Substitutions in a nanobody directed against a Shewanella acetyltransferase

The target is [ribosomal protein bS18]-alanine N-acetyltransferase from Shewanella: MAHIASLAHSHPMSLSTIETCFGSLYTSIGVYLEGELQGFAILHQIFEDATLMDICIAPKSQGRGLGHLLLLHVIATACEGGAETLFLEVRESGVAAKALYIRDGFKETGRRKGYYKTEDGSEDAILMELHLSR

The starting nanobody, numbered sequentially along its chain, is: QLQLVESGGGLVQAGGSLRLSCTASGFTVWEGWFRQGPGKEREFVASIFVSSGSTYYADSVKGRFTISRDNAKNTLYLQMNSLKSEDTAVYYCAAARRLSSNTNELELYWGKGTRVTVSS

This is the structural model for those sequences.
């Protein structure tokens, strides 16, 4: 879990943060191929509001549609848990991730300036939402 | 291990219809169709959750393609209508089953694919 998170993000979650995310309000979701973890997601849910906290695909598994599969399973898990809205945040520069989210019906709803730190300063976060009716 | 066998691919003229089938050898919780066109990455087409029957579609196929399941035959279908040349691809059946009752861990399986060619 933590190893894959570190490889997939420029701002990886620590092992202690991942352990905290496995509390009662958090759900970990994993996808395996031939016994090897291919990707995972962390979903946080309070009542009708769910947030995709993290989603990571192992580097050797990228480009095989697994990101989309994992995202669809996250959406279904949120729906089964009674969520009405699924929230996420993505780097402004995360073109591939944004394209994936837009394809599955997420809409941009806002922006947090300078949220992510970079070598050259900072980068905005794009806030996105998916309405989970029917 | 779970085995997925696709069938129903072929050559069809634009505007035509085709139905793909995929038979799974065991119990699944999620099934779907993906496709890979010439020179393209594998992309999502449609999926269904077995217990709820909830379906999801890529925007490019909404209104033209319908995913469904025959639970008695453990067979997944993709009805493809109003076919276009851009629908030409190898279509892959995919399925997931739970790895363990103690976690929401899934094991993913792919079929070998069936070719669909849409001619003008």
């Amino acid at each position: 879990m933590a190893h894959i998170a570190s490889l997939a993000h420029s701002h990886p979650m620590s092992l202690s943060t991942i352990e905290t995310c496995f509390g009662s309000l958090y759900t970990s979701i994993g996808v395996y191929l031939e016994g090897e973890l291919q990707g995972f997601a962390i979903l946080h849910q309070i009542f009708e509001d769910a947030t995709l906290m993290d989603i990571c695909i192992a580097p050797k598994s990228q480009g095989r549609g697994l990101g989309h599969l994992l995202l669809l399973h996250v959406i279904a898990t949120a729906c089964e848990g009674g969520a009405e809205t699924l929230f996420l945040e993505v780097r402004e520069s995360g073109v591939a991730a944004k394209a994936l989210y837009i394809r599955d019906g997420f809409k941009e709803t806002g922006r947090r300036k300078g949220y992510y730190k970079t070598e050259d300063g900072s980068e905005d976060a794009i806030l996105m939402e998916l309405h989970l009716s029917r | 291990q779970l085995q997925l066998v696709e069938s129903g691919g072929g050559l069809v003229q634009a505007g035509g219809s085709l139905r793909l089938s995929c038979t799974a050898s065991g119990f699944t919780v999620w099934e779907g169709w993906f496709r890979q066109g010439p020179g393209k990455e594998r992309e999502f087409v449609a999926s269904i959750f077995v217990s709820s029957g909830s379906t999801y579609y890529a925007d490019s196929v909404k209104g033209r393609f319908t995913i469904s399941r025959d639970n008695a035959k453990n067979t997944l279908y993709l009805q493809m209508n109003s076919l276009k040349s851009e629908d030409t691809a190898v279509y892959y059946c995919a399925a997931a089953r739970r790895l363990s009752s103690n976690t929401n861990e899934l094991e993913l399986y792919w079929g070998k694919g069936t070719r669909v060619t849409v001619s003008s």

All structures and binding changes described here come from computational predictions for each variant, not from measurement.

The first mutant carries Y56K, replacing a nanobody tyrosine that rests against target L72 and I75. The modelled interface deteriorates, and the nanobody cannot be placed reliably. A charged lysine is probably a poor substitute for a ring beside these nonpolar side chains.

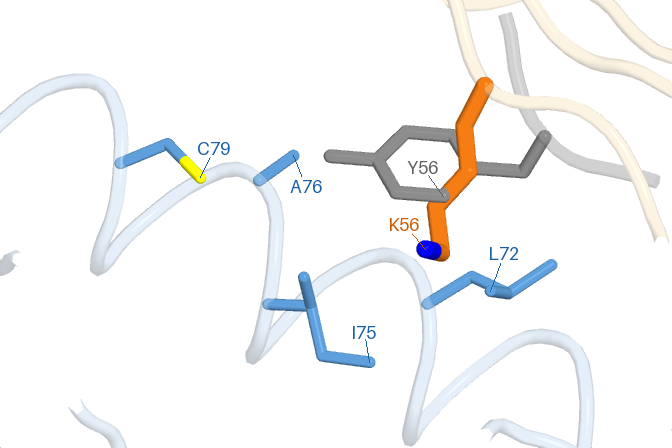
Y56K near target L72 and I75, with the old side chain gray, the new one orange and target residues blue. These views use one predicted model apiece and draw its polar contacts as dashes; the text counts only contacts that most of the models share.

The next mutant combines T28P and L106I. Nanobody T28 has no consistent partner, whereas L106 touches target H73 and forms backbone hydrogen bonds with target G30 and Y32. The result is a poorer modelled interface, with no dependable pose. Isoleucine branches close to the backbone and may disturb this strand pairing, although the proline could also be responsible.

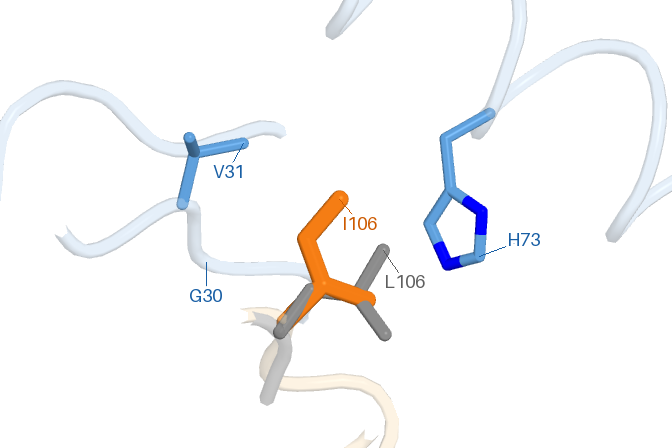
L106I beside target G30, V31 and H73.

F49Y adds a hydroxyl to a ring lying against target H73 and A76. The modelled interface improves, and this mutant becomes the parent sequence. Y49 keeps both contacts, while nanobody N104 gains one with target T27. The hydroxyl has no evident partner in this model, so the contacts do not fully explain the gain.

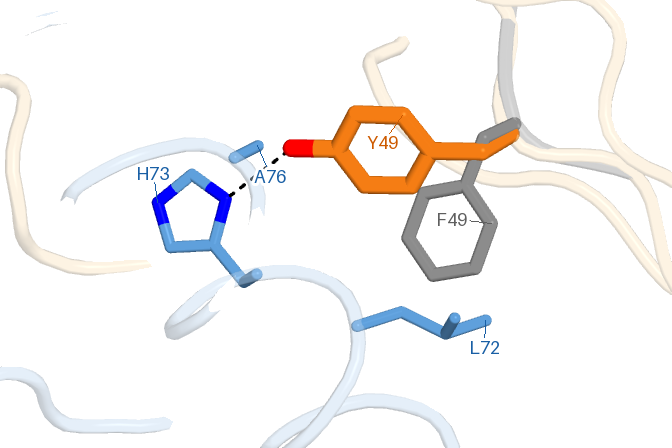
F49Y with target L72, H73 and A76, the old nanobody overlaid on the new pose.

W30I shrinks a side chain that meets target L69 and L72. Here the modelled interface deteriorates sharply, leaving the placement uncertain. Isoleucine is also hydrophobic, but probably cannot cover these helical leucines as the broad indole does.

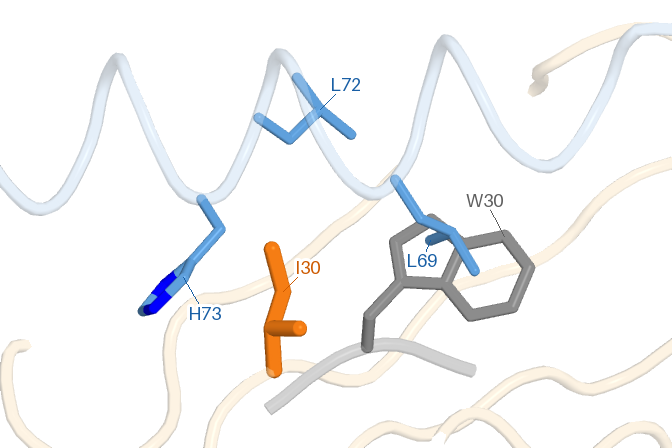
W30I near target L69, L72 and H73.

Y56L and E107L are made together. In the parent sequence, Y56 now contacts target H68, L72 and D104, while E107 only grazes target Y32. The modelled interface improves, and both substitutions are carried forward. The nanobody shifts, setting L56 against target H68, L100 and R103, while L107 stays peripheral. Nanobody F44, S47 and S54 gain contacts with target G65, H68 and L72 respectively, although nanobody F34 and E105 lose theirs with G65 and G30. Leucine at 56 may allow a better seating on the helices, but neither substitution is tested alone.

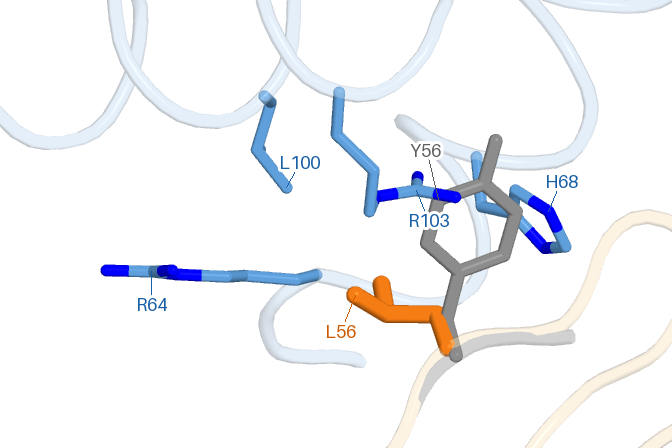
Y56L with target H68, L100 and R103, the old nanobody overlaid on the new pose.

I48Y alters a residue that just brushes target H68, and the accompanying L106V shortens the strand-pairing leucine, now in contact with target V31, L69 and H73. A large deterioration of the modelled interface follows, and no reliable pose emerges. Valine may be too short for this site, or the added bulk at 48 may distort the nanobody.

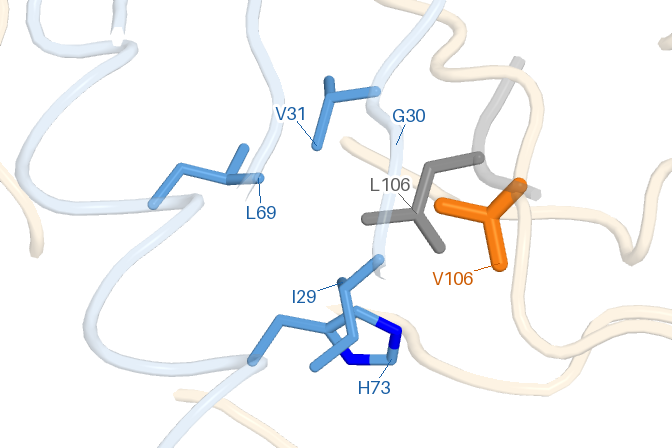
L106V among target V31, L69 and H73.

Y49T removes a ring that now lies along target L69, L72 and H73 and hydrogen-bonds to H73. The modelled interface deteriorates severely. With the nanobody's placement unresolved, the likeliest explanation is that threonine offers a hydroxyl without the reach or surface of tyrosine.

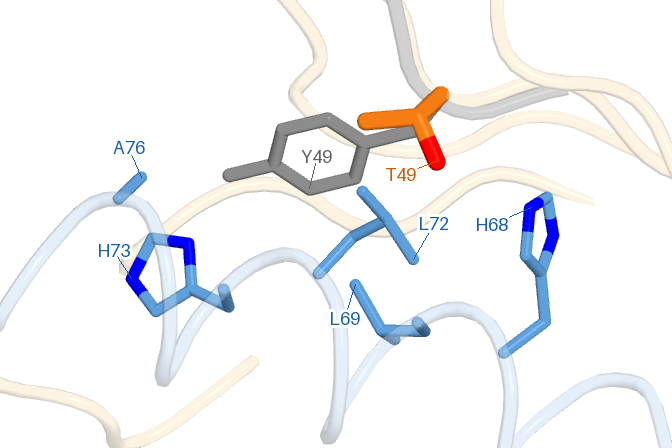
Y49T near target L69, L72 and H73, the mutant overlaid on the earlier pose.

Y49V exchanges the same helix-facing tyrosine for a small nonpolar residue. This modelled interface is also far poorer than that of the parent sequence. V49 makes no persistent contact, and nanobody S54 loses target L72, suggesting that hydrophobicity alone is insufficient here.

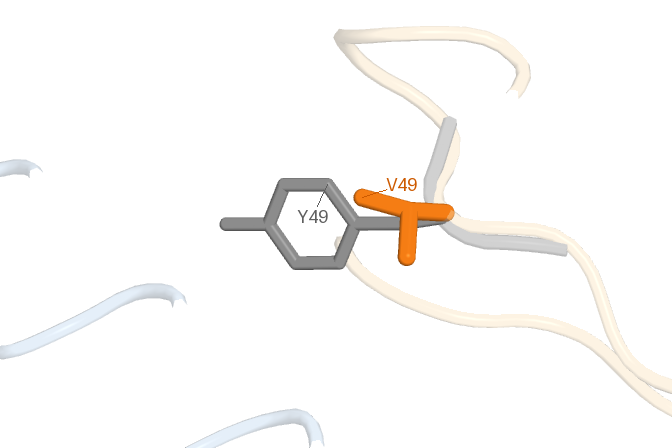
Y49V with the old nanobody overlaid on the new pose and no target residue near enough to draw.

Another mutant pairs S54L with L56H. S54 hydrogen-bonds to target H68 through both backbone and side chain and touches L72, while L56 meets target H68, L100 and R103. The modelled interface deteriorates greatly. In a shifted pose, L54 finds no regular partner, H56 scarcely reaches R103, and nanobody S47 loses its bond to H68. Losing either the small polar serine or the nonpolar leucine could account for this.

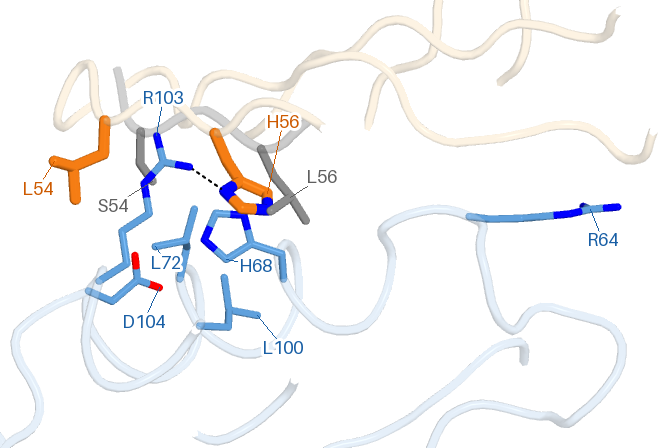
S54L and L56H near target H68, L72, L100 and R103.

L108V trims a residue that touches target L66 and pairs through its backbone with target Y32. The modelled interface is essentially unchanged, and the parent sequence keeps its leucine. V108 preserves both interactions and also meets target L33. The backbone bond, available to either residue, probably explains the tolerance.

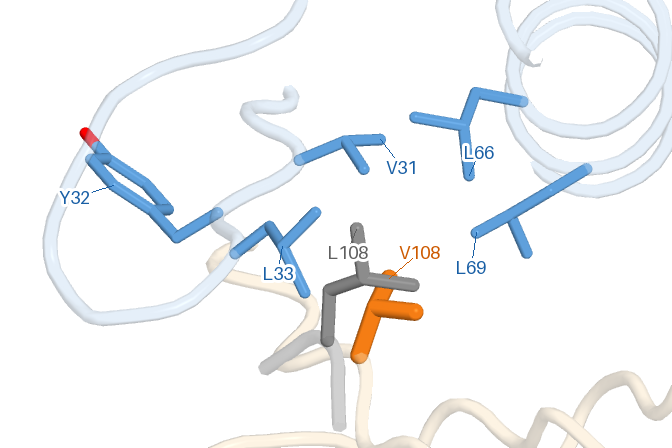
L108V beside target Y32, L33 and L66.

The same L108V, next to target Y32 and L66, is then combined with L56Q, at the leucine facing target H68, L100 and R103. Together they cause the modelled interface to deteriorate markedly. Q56 touches only target L72, and V108 keeps its backbone bond but loses L66. Hydrogen bonds from nanobody S47 to target H68 and from N104 to target G30 also disappear. Because L108V alone is tolerated, the polar glutamine is the likelier cause.

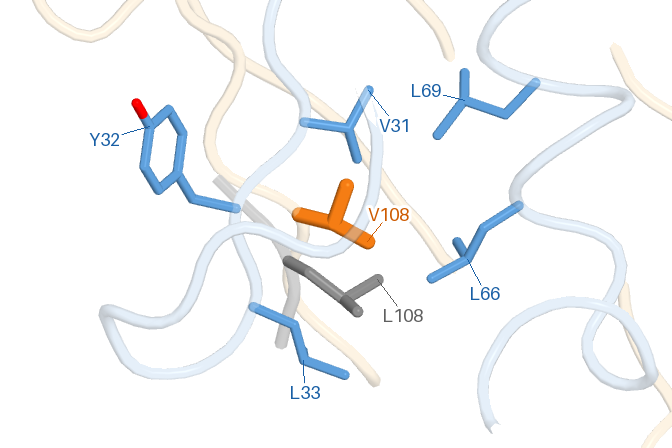
L108V with target V31, Y32, L33 and L66.

Y49F deletes the hydroxyl that bonds to target H73 from the ring beside L69 and L72. The deterioration of the modelled interface is large. The pose shifts, taking F49 along the helix to target A76 and E80, and nanobody S47 and S54 lose their contacts with H68 and L72. The hydroxyl therefore seems to hold the nanobody in register on this helix.

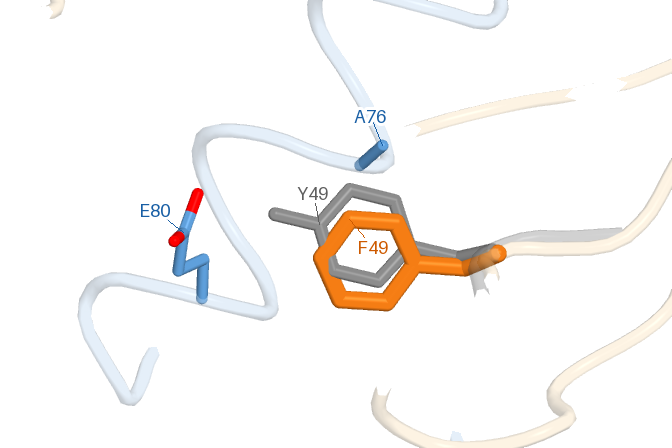
Y49F with target A76 and E80, the old nanobody overlaid on the new pose.

Y49W enlarges that H73-bonded ring, in a mutant that also carries L107I at the fringe of target Y32. The modelled interface deteriorates steeply. W49 contacts target L72, H73 and A76 without the hydrogen bond, and I107 settles against Y32. Nanobody N104 trades its bond to target G30 for one to H73. A larger ring apparently cannot replace the hydroxyl, though L107I may contribute.

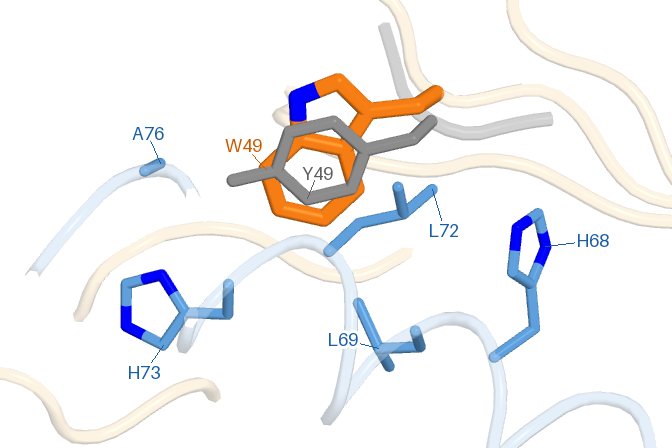
Y49W against target L72, H73 and A76.

L56I and L106V introduce beta-branched residues at two leucines, the first facing target H68, L100 and R103 and the second target V31, L69 and H73. The modelled interface fares far worse, and the complex has no trustworthy arrangement. Both residues remain hydrophobic, so shape probably matters at one or both sites.

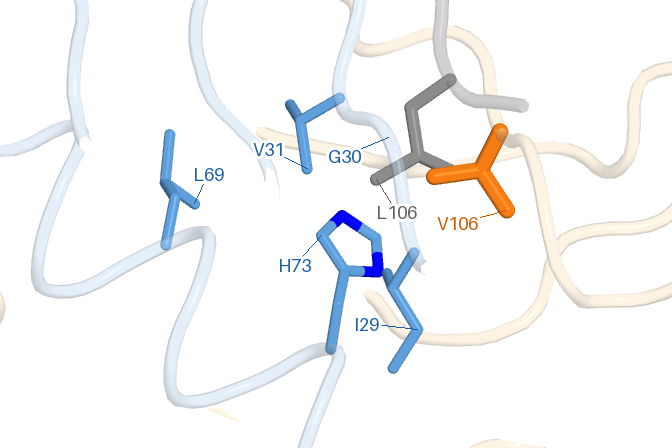
L106V near target G30, V31, L69 and H73.

E105S replaces a glutamate lying against target Y32, while L107E restores the starting residue at a position that only skims the same tyrosine. With this pair the modelled interface improves, giving a new parent sequence. S105 hydrogen-bonds to the backbone of target G30 and contacts G30 and Y32, whereas E107 remains marginal. Nanobody L99, N104 and L108 gain contacts with target Y32, H73 and V31 respectively, although a few others go, including the S47 bond to H68. The small serine plausibly fits closer to the strand, but its effect is not isolated.

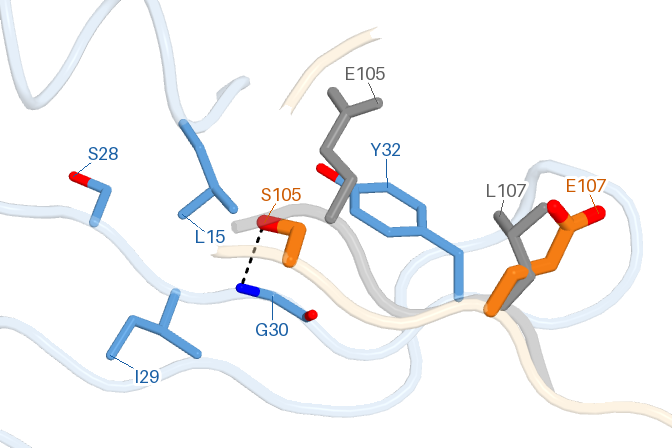
E105S and L107E beside target I29, G30 and Y32.

Y49F is next combined with L106I. Y49 spans target L69, L72, H73 and A76 and bonds to H73, while L106 pairs with the strand and touches target V31, L69 and H73. The modelled interface deteriorates heavily. I106 keeps its backbone bonds but loses L69, and F49 again moves to target A76 and E80 as the pose shifts. The resemblance to Y49F alone suggests that the missing hydroxyl is enough to explain the result.

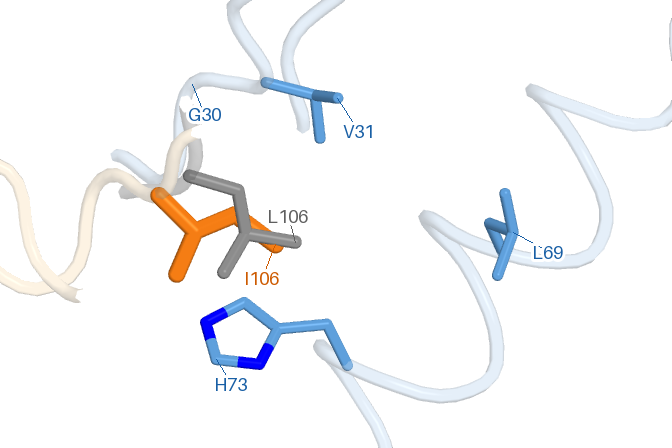
L106I with target G30, V31, L69 and H73.

The best design carries F49Y, Y56L and E105S, and its confidently modelled interface is far better than that of the start: QLQLVESGGGLVQAGGSLRLSCTASGFTVWEGWFRQGPGKEREFVASIYVSSGSTLYADSVKGRFTISRDNAKNTLYLQMNSLKSEDTAVYYCAAARRLSSNTNSLELYWGKGTRVTVSS

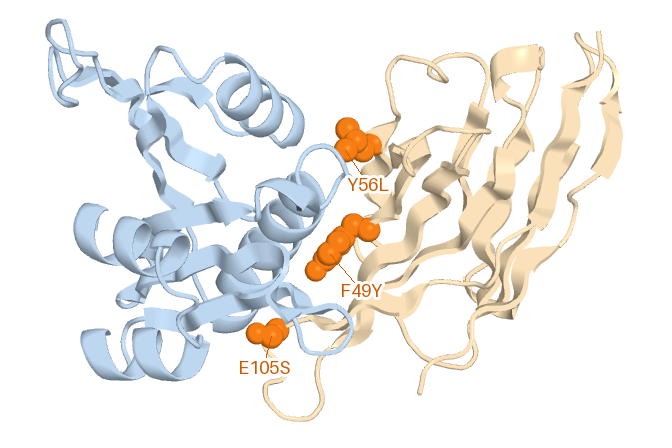
The final complex, with the target pale blue, the nanobody pale orange and the side chains introduced by F49Y, Y56L and E105S as orange spheres.

The predictions favor a binder that engages both the target helix around H68 to A76 and the strand at G30 to Y32. On the helix, they favor tyrosine at nanobody position 49, supplying a ring and a hydrogen bond to target H73, with tryptophan at 30 against target L69. The best design also has serine at 54 and leucine at 56, the latter against target H68 and R103. Along the strand, backbone bonds from nanobody 106 and 108 carry the interface, accompanied by a small polar residue at 105, leucine at 106, and leucine or valine at 108. Position 107 appears peripheral.

The predictions disfavor every tested replacement of Y49, isoleucine at 30, and charged or polar residues such as lysine and glutamine at 56. Beta-branching at 56 or 106 and added bulk at 48 or 54 also warrant caution, although that evidence comes only from double mutants.